The target is a MoaD/ThiS family protein from a Candidatus Bathyarchaeota archaeon.

Target sequence: MLARVVVRFFAWLREEIGVSEIVLDGLGSLADLLSDIRKSLGSRSGAIFEDDGSLRNNVVIAINNRIVSSERSFERISLRDGDIIDIMPLGSGG

Starting antibody Fv, numbered sequentially along each chain: VH: QVQLVQSGSELKKPGASVKVSCKASGYDFNDWAIHWVRQAPGQGLEWMGWIFVLIGEPTYADDFKGRFVFSLDTSVSTAYLQISSLKAEDTAVYYCARSGDGGASFGYWGQGTLVTVSS VL: DIVMTQSPLSLPVTPGEPASISCKSSQSYLGNGFNYLILAWYLQKPGQSPQLLIYWGSTRASGVPDRFSGSGSGTDFTLKISRVEAEDVGVYYCKQTSEDNAFGQGTKLEIK

Modelled complex:
Amino acid sequence: MLARVVVRFFAWLREEIGVSEIVLDGLGSLADLLSDIRKSLGSRSGAIFEDDGSLRNNVVIAINNRIVSSERSFERISLRDGDIIDIMPLGSGG
Amino acid sequence: QVQLVQSGSELKKPGASVKVSCKASGYDFNDWAIHWVRQAPGQGLEWMGWIFVLIGEPTYADDFKGRFVFSLDTSVSTAYLQISSLKAEDTAVYYCARSGDGGASFGYWGQGTLVTVSS
Amino acid sequence: DIVMTQSPLSLPVTPGEPASISCKSSQSYLGNGFNYLILAWYLQKPGQSPQLLIYWGSTRASGVPDRFSGSGSGTDFTLKISRVEAEDVGVYYCKQTSEDNAFGQGTKLEIK
Repeated sequence: MLARVVVRFFAWLREEIGVSEIVLDGLGSLADLLSDIRKSLGSRSGAIFEDDGSLRNNVVIAINNRIVSSERSFERISLRDGDIIDIMPLGSGG
Repeated sequence: QVQLVQSGSELKKPGASVKVSCKASGYDFNDWAIHWVRQAPGQGLEWMGWIFVLIGEPTYADDFKGRFVFSLDTSVSTAYLQISSLKAEDTAVYYCARSGDGGASFGYWGQGTLVTVSS
Repeated sequence: DIVMTQSPLSLPVTPGEPASISCKSSQSYLGNGFNYLILAWYLQKPGQSPQLLIYWGSTRASGVPDRFSGSGSGTDFTLKISRVEAEDVGVYYCKQTSEDNAFGQGTKLEIK
């Protein structure tokens, strides 16, 4: 299933990435989204991803204000039109 | 199931401080943002900002950067709004809210806390 | 700096008649087609907290009757009530979900 979503970057990720938000189309799953983000970022992808493509453990992802980054299977998380994806650095606590 | 229960009304003098609580139940408190919304008497709704447990740093709308501080206590699943140096124009009902169905829309609301600032 | 502007601000309606509320954003959020998808509508009945009516522009929240519908294109959005009932009285607000968006100023629906 394909979706149009907005991806927002927070805190120091905005500076590392160079934009605060992007719109991505044609996505089916969170795994597809992350793959597209990694390709888009090129050499800057290390701010979010390990060398093997896995998510760094200091990065938190939320969909519609719900944290999903602790889930084991991003390919099973379907994206829907209008989803808001927040990519945030793990903070000092809240 | 999801509930947000807020602390009772407050009557304060200008210059004092107030701390409004919003106790959450029926979901994993650490997984969701809490939003704060103000409504002055006879006025519309104003989004004040939001806070996540894991981010630590709240996001404030421009008009609420300063005397307004969001915080959390995960041990009791409670969000707080603290307002310092209270002014008469801070008189309002303050709501906490959580996202619900989709698109980061506010599906769940607290009952509101009236803060009255009067000399 | 996105402002949401509602019209009308006051809407007296005869029971059983349709009602329509407009909401316009001052600028496009990341493209016109997406603004609609992040739009929500809320109702605040007298003496109550706000409640979600519509999200993603047109999706009714759980328990919301099908006489409520949302639509829009570009920066223009509409909430329609096909036949107003007495329990529909209250103030209606629109909001997009970006951190720069405010609520619309509200539309007070009253039975005349």

All structures and effects on binding here are computational predictions, and none has been measured.

## Variant 1: heavy-chain 103, light-chain 29 and 99

The first variant combines heavy-chain G103R with light-chain Y29Q and E99Q. In the starting design, our reference, G103 grazes target N64, G82 and I84, Y29 rests against and hydrogen-bonds to target E21, and E99 forms a salt bridge with target R14.

Predicted binding is unchanged, and the reference stays. R103 and Q29 make only marginal contact, while Q99 hydrogen-bonds to target R14 and the backbone of F9 and S20. These bonds may offset the ones given up.

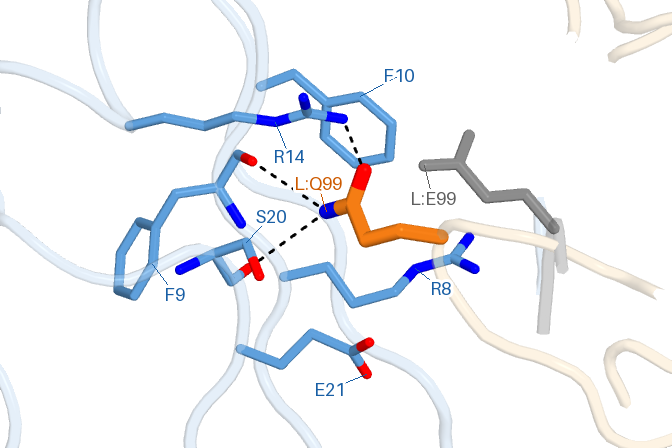
Light-chain E99Q near target F9, R14 and S20, with the old side chain gray, the new one orange and target residues blue. These views use one predicted model apiece and draw its polar contacts as dashes; the text goes by what most predictions agree on, which may be fewer bonds.

## Variant 2: heavy-chain 54, 103 and 104

The heavy chain takes L54W, G103F and A104Q. L54 lies against target I67, while G103 and A104 sit by target N64.

This ranks far worse and is dropped. No reliable pose emerges, so there are no contacts to interpret. All three side chains grow, making crowding plausible, but none can be singled out.

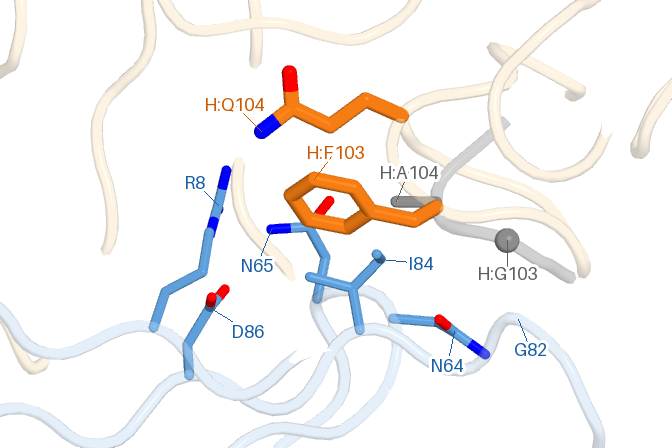
Heavy-chain G103F and A104Q near target N64, N65 and I84.

## Variant 3: heavy-chain 104

Heavy-chain A104Y alone replaces the methyl group touching target N64 with an aromatic ring.

The ranking holds level, so alanine stays. Y104 reaches target R8, N65 and I84 and hydrogen-bonds to D86. There appears to be room here, though the added contacts bring no predicted gain.

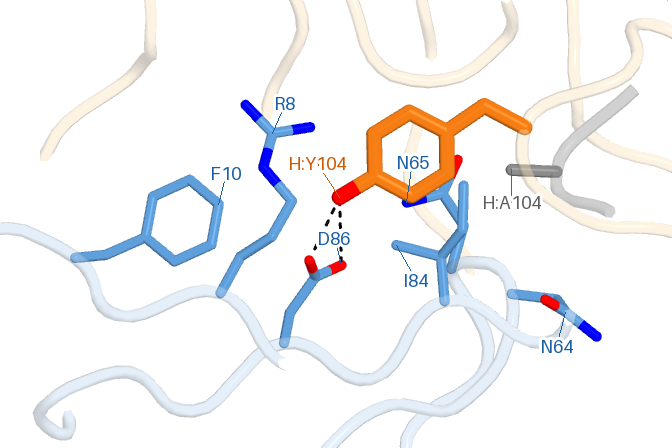
Heavy-chain A104Y among target R8, N65, I84 and D86.

## Variant 4: heavy-chain 52

Heavy-chain F52Y adds a hydroxyl to the CDR-H2 ring that sits against target A62, N65, I67 and M88.

Predicted binding is stronger, and this becomes the reference. Y52 keeps those contacts and adds hydrogen bonds to target N65 and D86. Tyrosine probably suits a hydrophobic patch with a polar edge, since the ring covers the patch and the hydroxyl finds partners at its border.

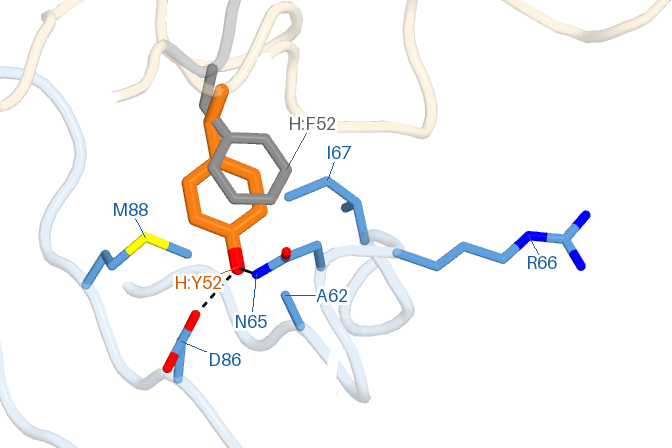
Heavy-chain F52Y with target A62, N65, I67, D86 and M88.

## Variant 5: heavy-chain 99

Heavy-chain S99A removes a CDR-H3 hydroxyl that hydrogen-bonds to target N65.

The modelled interface improves, and the mutation is carried forward. A99 still nestles against target N65, while light-chain F34 loses touch with target V23. The contacts do not explain the gain. Perhaps N65, with heavy-chain H35 and Y52 as partners, has little use for another hydroxyl.

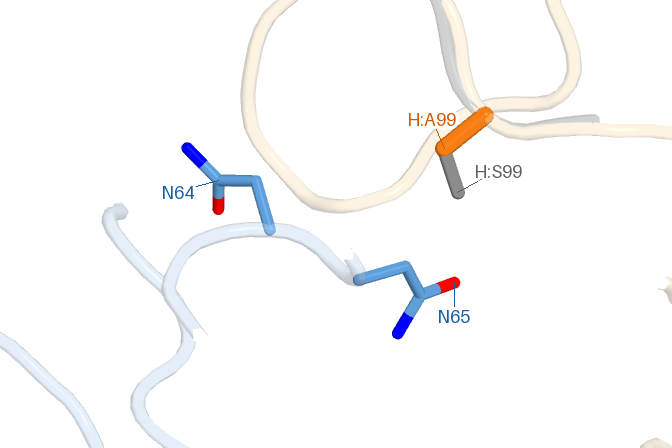
Heavy-chain S99A beside target N64 and N65.

## Variant 6: heavy-chain 54

Heavy-chain L54I shifts the branch point of the side chain leaning on target I67.

The variant is predicted to bind about as well, and leucine is retained. I54 makes the same contact, although heavy-chain I55 slips off target L90. Either aliphatic shape seems adequate.

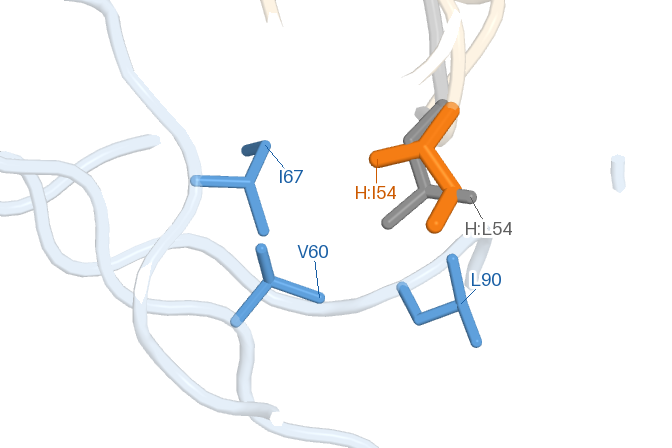
Heavy-chain L54I near target V60, I67 and L90.

## Variant 7: heavy-chain 30 and 55, light-chain 37

Heavy-chain N30R and I55L come with light-chain L37D. N30 brushes target I67, I55 covers target V60, M88 and L90, and L37 lies over target D81 and G82.

The modelled interaction gets weaker, so none is kept. R30 and L55 reproduce the old contacts, but D37 puts a carboxylate beside target D81, and light-chain E99 loses its salt bridge to target R14. Repulsion at D81 is the likeliest cause, though it is not tested alone.

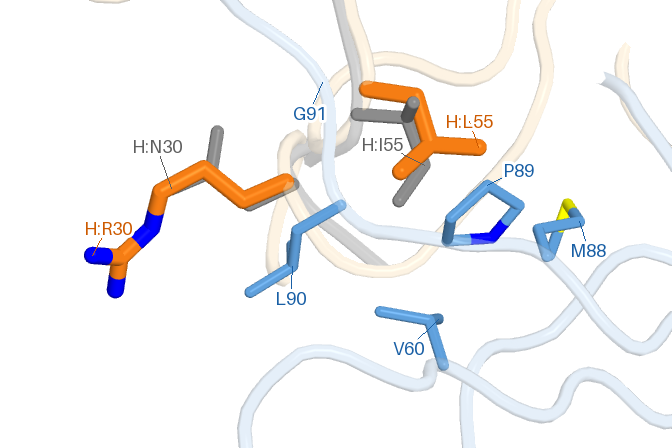
Heavy-chain I55L and N30R, with target V60, M88 and L90.

## Variant 8: heavy-chain 31 and 52, light-chain 38

Here the mutations are heavy-chain D31W and Y52E and light-chain I38V. D31 pairs backbone to backbone with target I67, Y52 bonds to target N65 and D86, and I38 skims target G82 and I84.

Predicted binding is much weaker, with no trustworthy placement, and the reference stands. I suspect Y52E, which removes the ring and would bring negative charge toward target D86, but the other mutations may contribute.

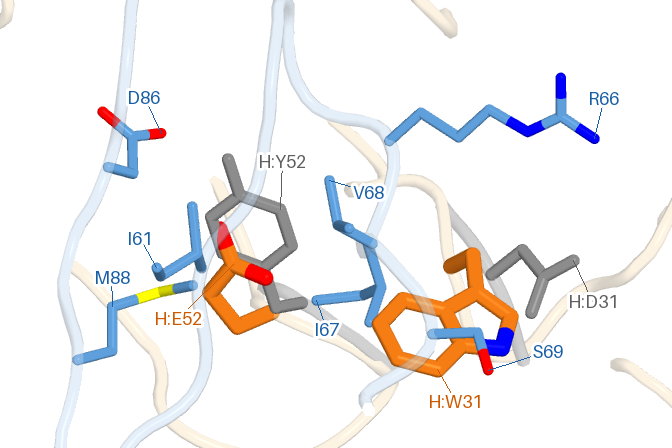
Heavy-chain Y52E and D31W, overlaid on the earlier design's pose, near target I67, D86 and M88.

## Variant 9: light-chain 31, 34 and 97

The light chain takes G31D, F34I and T97D. G31 has no steady target contact, F34 lies along target R4, V5 and V6, and T97 grazes target R8 and I84.

This ranks better, and all three enter the reference. D31 forms a salt bridge with target R4, I34 holds the same strand and also reaches target V23, and D97 remains peripheral. Heavy-chain G103 and light-chain W56 each lose a hydrogen bond. The charge pair and an aliphatic fit against the valines are plausible sources of the gain, but their shares cannot be separated.

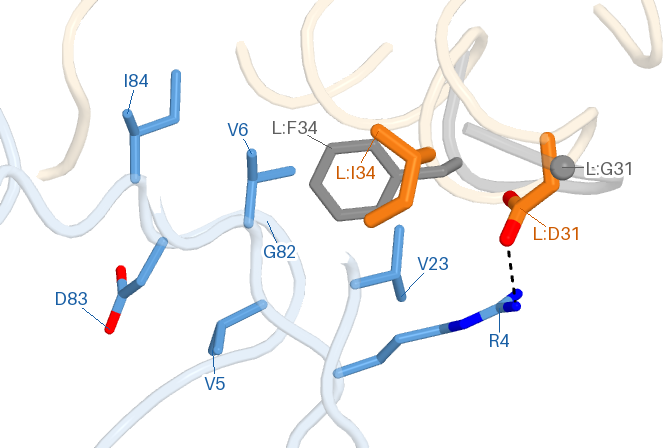
Light-chain F34I and G31D against target R4, V5, V6 and V23.

## Variant 10: heavy-chain 30 and 104, light-chain 29

Heavy-chain N30P and A104E join light-chain Y29F. N30 is just within reach of target I67, A104 touches target N64, and Y29 contacts target V6 and hydrogen-bonds to E21.

The ranking falls sharply, the pose becomes uncertain, and the variant is set aside. Proline might distort CDR-H1, or glutamate might approach target D86. Losing the E21 bond seems insufficient alone, since variant 1 gave it up without a net penalty.

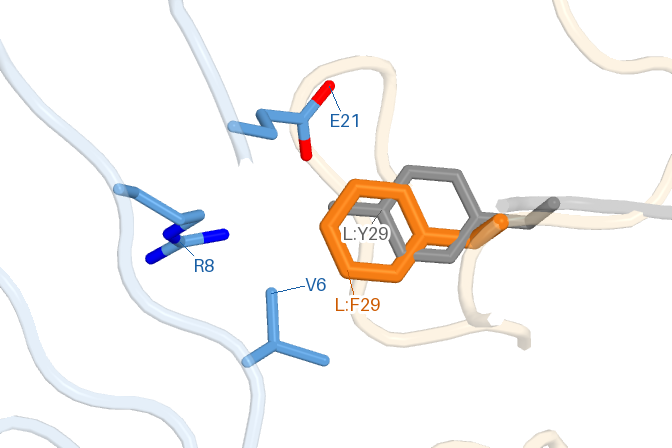
Light-chain Y29F, overlaid on the earlier design's pose, with target V6, R8 and E21.

## Variant 11: heavy-chain 54, light-chain 29 and 98

Next come heavy-chain L54M and light-chain Y29T and S98D. L54 meets target I67, Y29 spans target V6 and E21, and S98 brushes target R8.

The variant is predicted to bind far worse and is discarded. Without a dependable pose the cause stays open. Threonine would cover less of the sheet than tyrosine, and D98 would crowd a light-chain loop already carrying D97 and E99 with more negative charge.

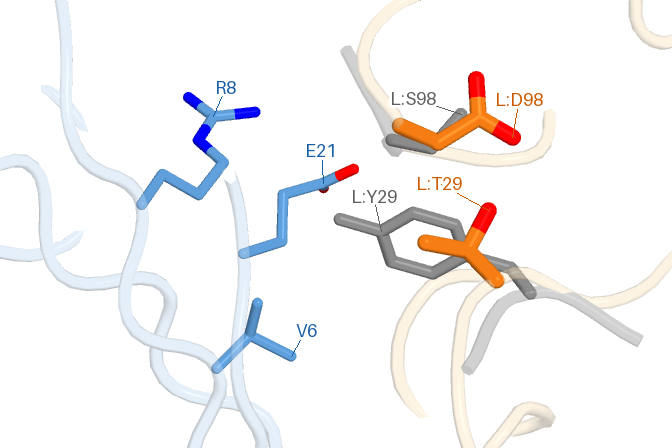
Light-chain Y29T and S98D, overlaid on the earlier design's pose, with target V6, R8 and E21.

## Variant 12: heavy-chain 104

Heavy-chain A104P constrains the backbone where alanine meets target N64.

Predicted binding hardly moves, and the reference is unchanged. P104 adds contact with target I84, while heavy-chain I55 and A99 lose contact with target M88 and N65, respectively. The gains and losses may cancel.

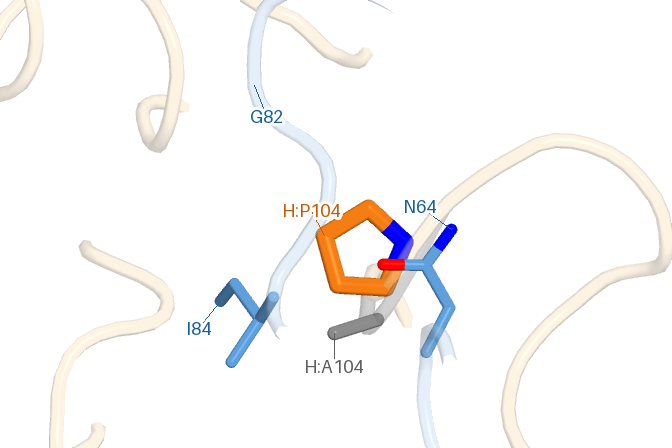
Heavy-chain A104P near target N64, G82 and I84.

## Variant 13: light-chain 30, 31 and 97

This variant carries light-chain L30V, D31F and D97S. L30 sits against target V6, E21 and V23, D31 pairs with target R4, and D97 lightly touches target R8 and I84.

The modelled interface deteriorates badly, and the mutations are dropped. V30 has no steady contact, F31 lies on target I22 and V23 with the salt bridge gone, and S97 stays marginal. CDR-L1 probably suffers from losing a hydrophobic anchor and a charge pair together.

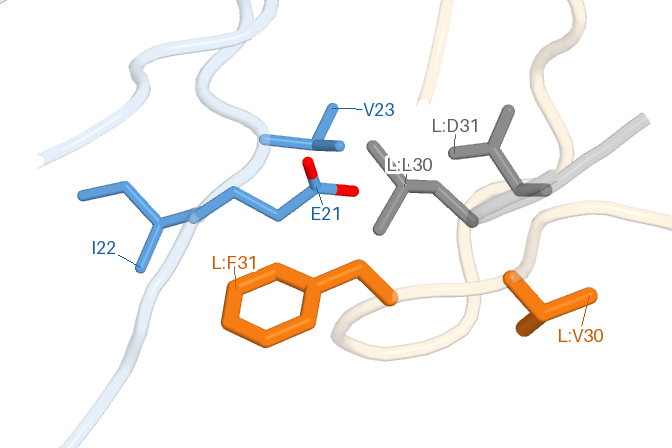
Light-chain D31F and L30V, with the old binder overlaid on the new pose, near target E21, I22 and V23.

## Variant 14: heavy-chain 30

Heavy-chain N30T alters a residue that only skims target I67.

It ranks about the same and is not adopted. T30 is just as peripheral, which probably explains the indifference.

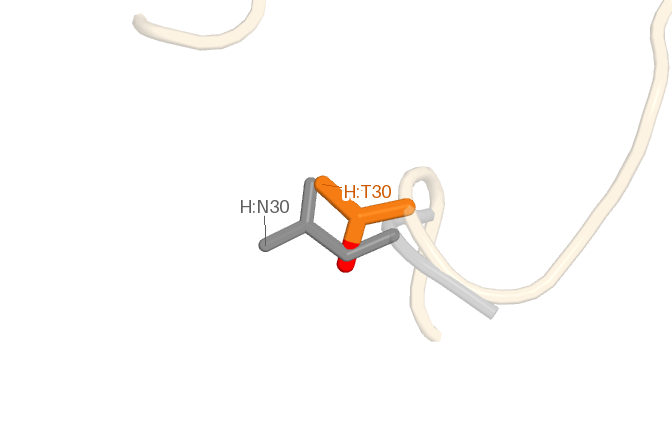
Heavy-chain N30T, with no target residue close enough to be drawn.

## Variant 15: heavy-chain 104, light-chain 98 and 99

Heavy-chain A104N accompanies light-chain S98L and E99W. A104 touches target N64, S98 grazes target R8, and E99 pairs with target R14 while lying near the like-charged E21.

The modelled interaction is about as strong as before, so the reference stays. N104 hydrogen-bonds to target N65, and L98 engages target R8. W99 spreads over target R8, F10, R14 and S20 and hydrogen-bonds to E21. Meanwhile light-chain Y29 lets go of target E21, and light-chain D31 loses its bridge to target R4. This looks like an even trade, suggesting that neither salt bridge is indispensable.

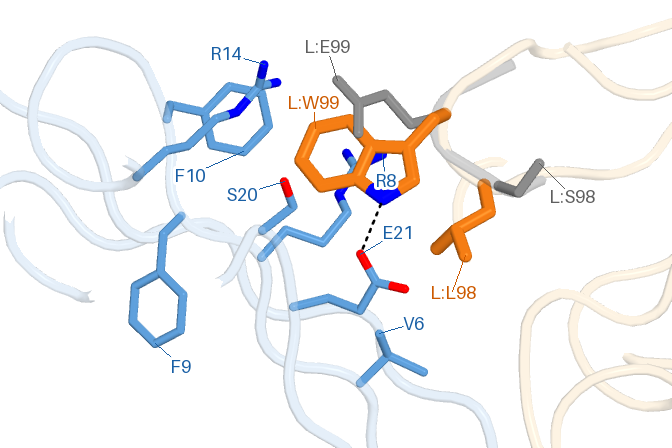
Light-chain E99W and S98L among target R8, F10, R14, S20 and E21.

## Variant 16: light-chain 33

Light-chain G33L adds a side chain where glycine just reaches target R4.

Predicted binding stays level, and glycine remains. L33 leans on target R4, but covering a flexible, probably exposed arginine may be worth little.

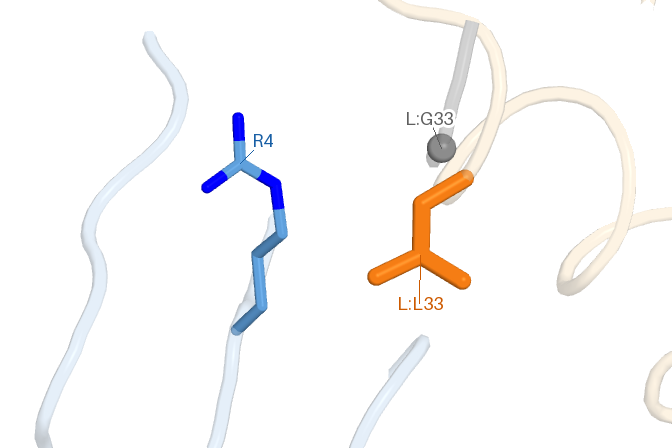
Light-chain G33L beside target R4.

## Variant 17: heavy-chain 52, light-chain 34 and 99

Heavy-chain Y52H is combined with light-chain I34V and E99P. Y52 bonds to target N65 and D86, I34 covers target R4 to V6 and V23, and E99 pairs with target R14.

This ranks much worse, yields no credible pose, and is not kept. Histidine and valine may fall short of their predecessors' partners, and proline may bend CDR-L3, but the effects cannot be disentangled.

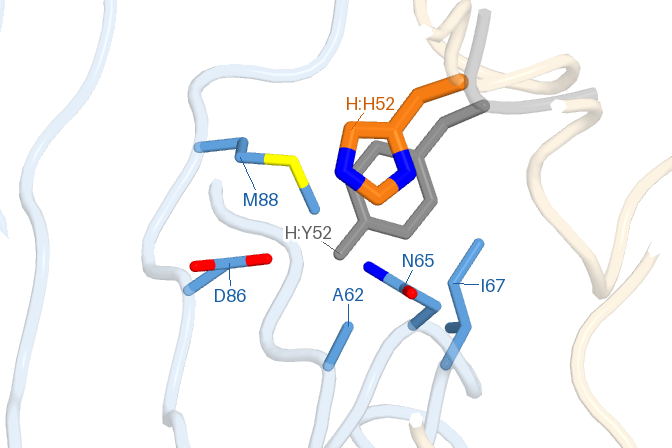
Heavy-chain Y52H with target A62, N65, I67, D86 and M88.

## The resulting design

The best design is variant 9, carrying heavy-chain F52Y and S99A and light-chain G31D, F34I and T97D. It ranks far better than the start, and its interface is confidently predicted.

Final sequence: VH: QVQLVQSGSELKKPGASVKVSCKASGYDFNDWAIHWVRQAPGQGLEWMGWIYVLIGEPTYADDFKGRFVFSLDTSVSTAYLQISSLKAEDTAVYYCARAGDGGASFGYWGQGTLVTVSS VL: DIVMTQSPLSLPVTPGEPASISCKSSQSYLDNGINYLILAWYLQKPGQSPQLLIYWGSTRASGVPDRFSGSGSGTDFTLKISRVEAEDVGVYYCKQDSEDNAFGQGTKLEIK

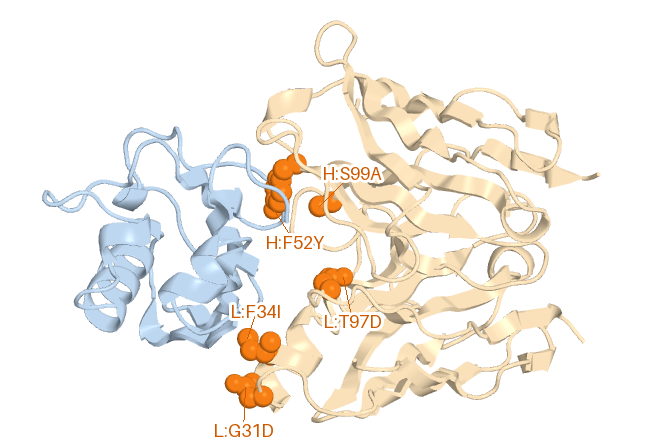
The final complex, with the target pale blue, the binder pale orange and side chains that differ from the start as orange spheres.

## What the target wants

The predictions favor a heavy chain built around target N65 and I67, held by the backbone of heavy-chain D31 and A33 and the side chain of H35. Tyrosine at heavy-chain 52 covers the hydrophobic patch while bonding to target N65 and D86, and alanine is preferred to serine at heavy-chain 99. Aliphatic residues at heavy-chain 54 and 55 suit target I67, V60 and M88.

On the light chain, they favor L30 and I34 against target V6 and V23, with D31 facing target R4, though these preferences come from combined mutations. Light-chain 99 is more permissive, accepting glutamate, glutamine or tryptophan near target R14 in the combinations tried.

Extra contact from heavy-chain 104 or light-chain 33 brings no predicted benefit. The changes to avoid, with the caveat that none was tested alone, are acidic side chains near target D81 or D86, replacing the heavy-chain Y52 ring, and trimming the hydrophobic residues of CDR-L1.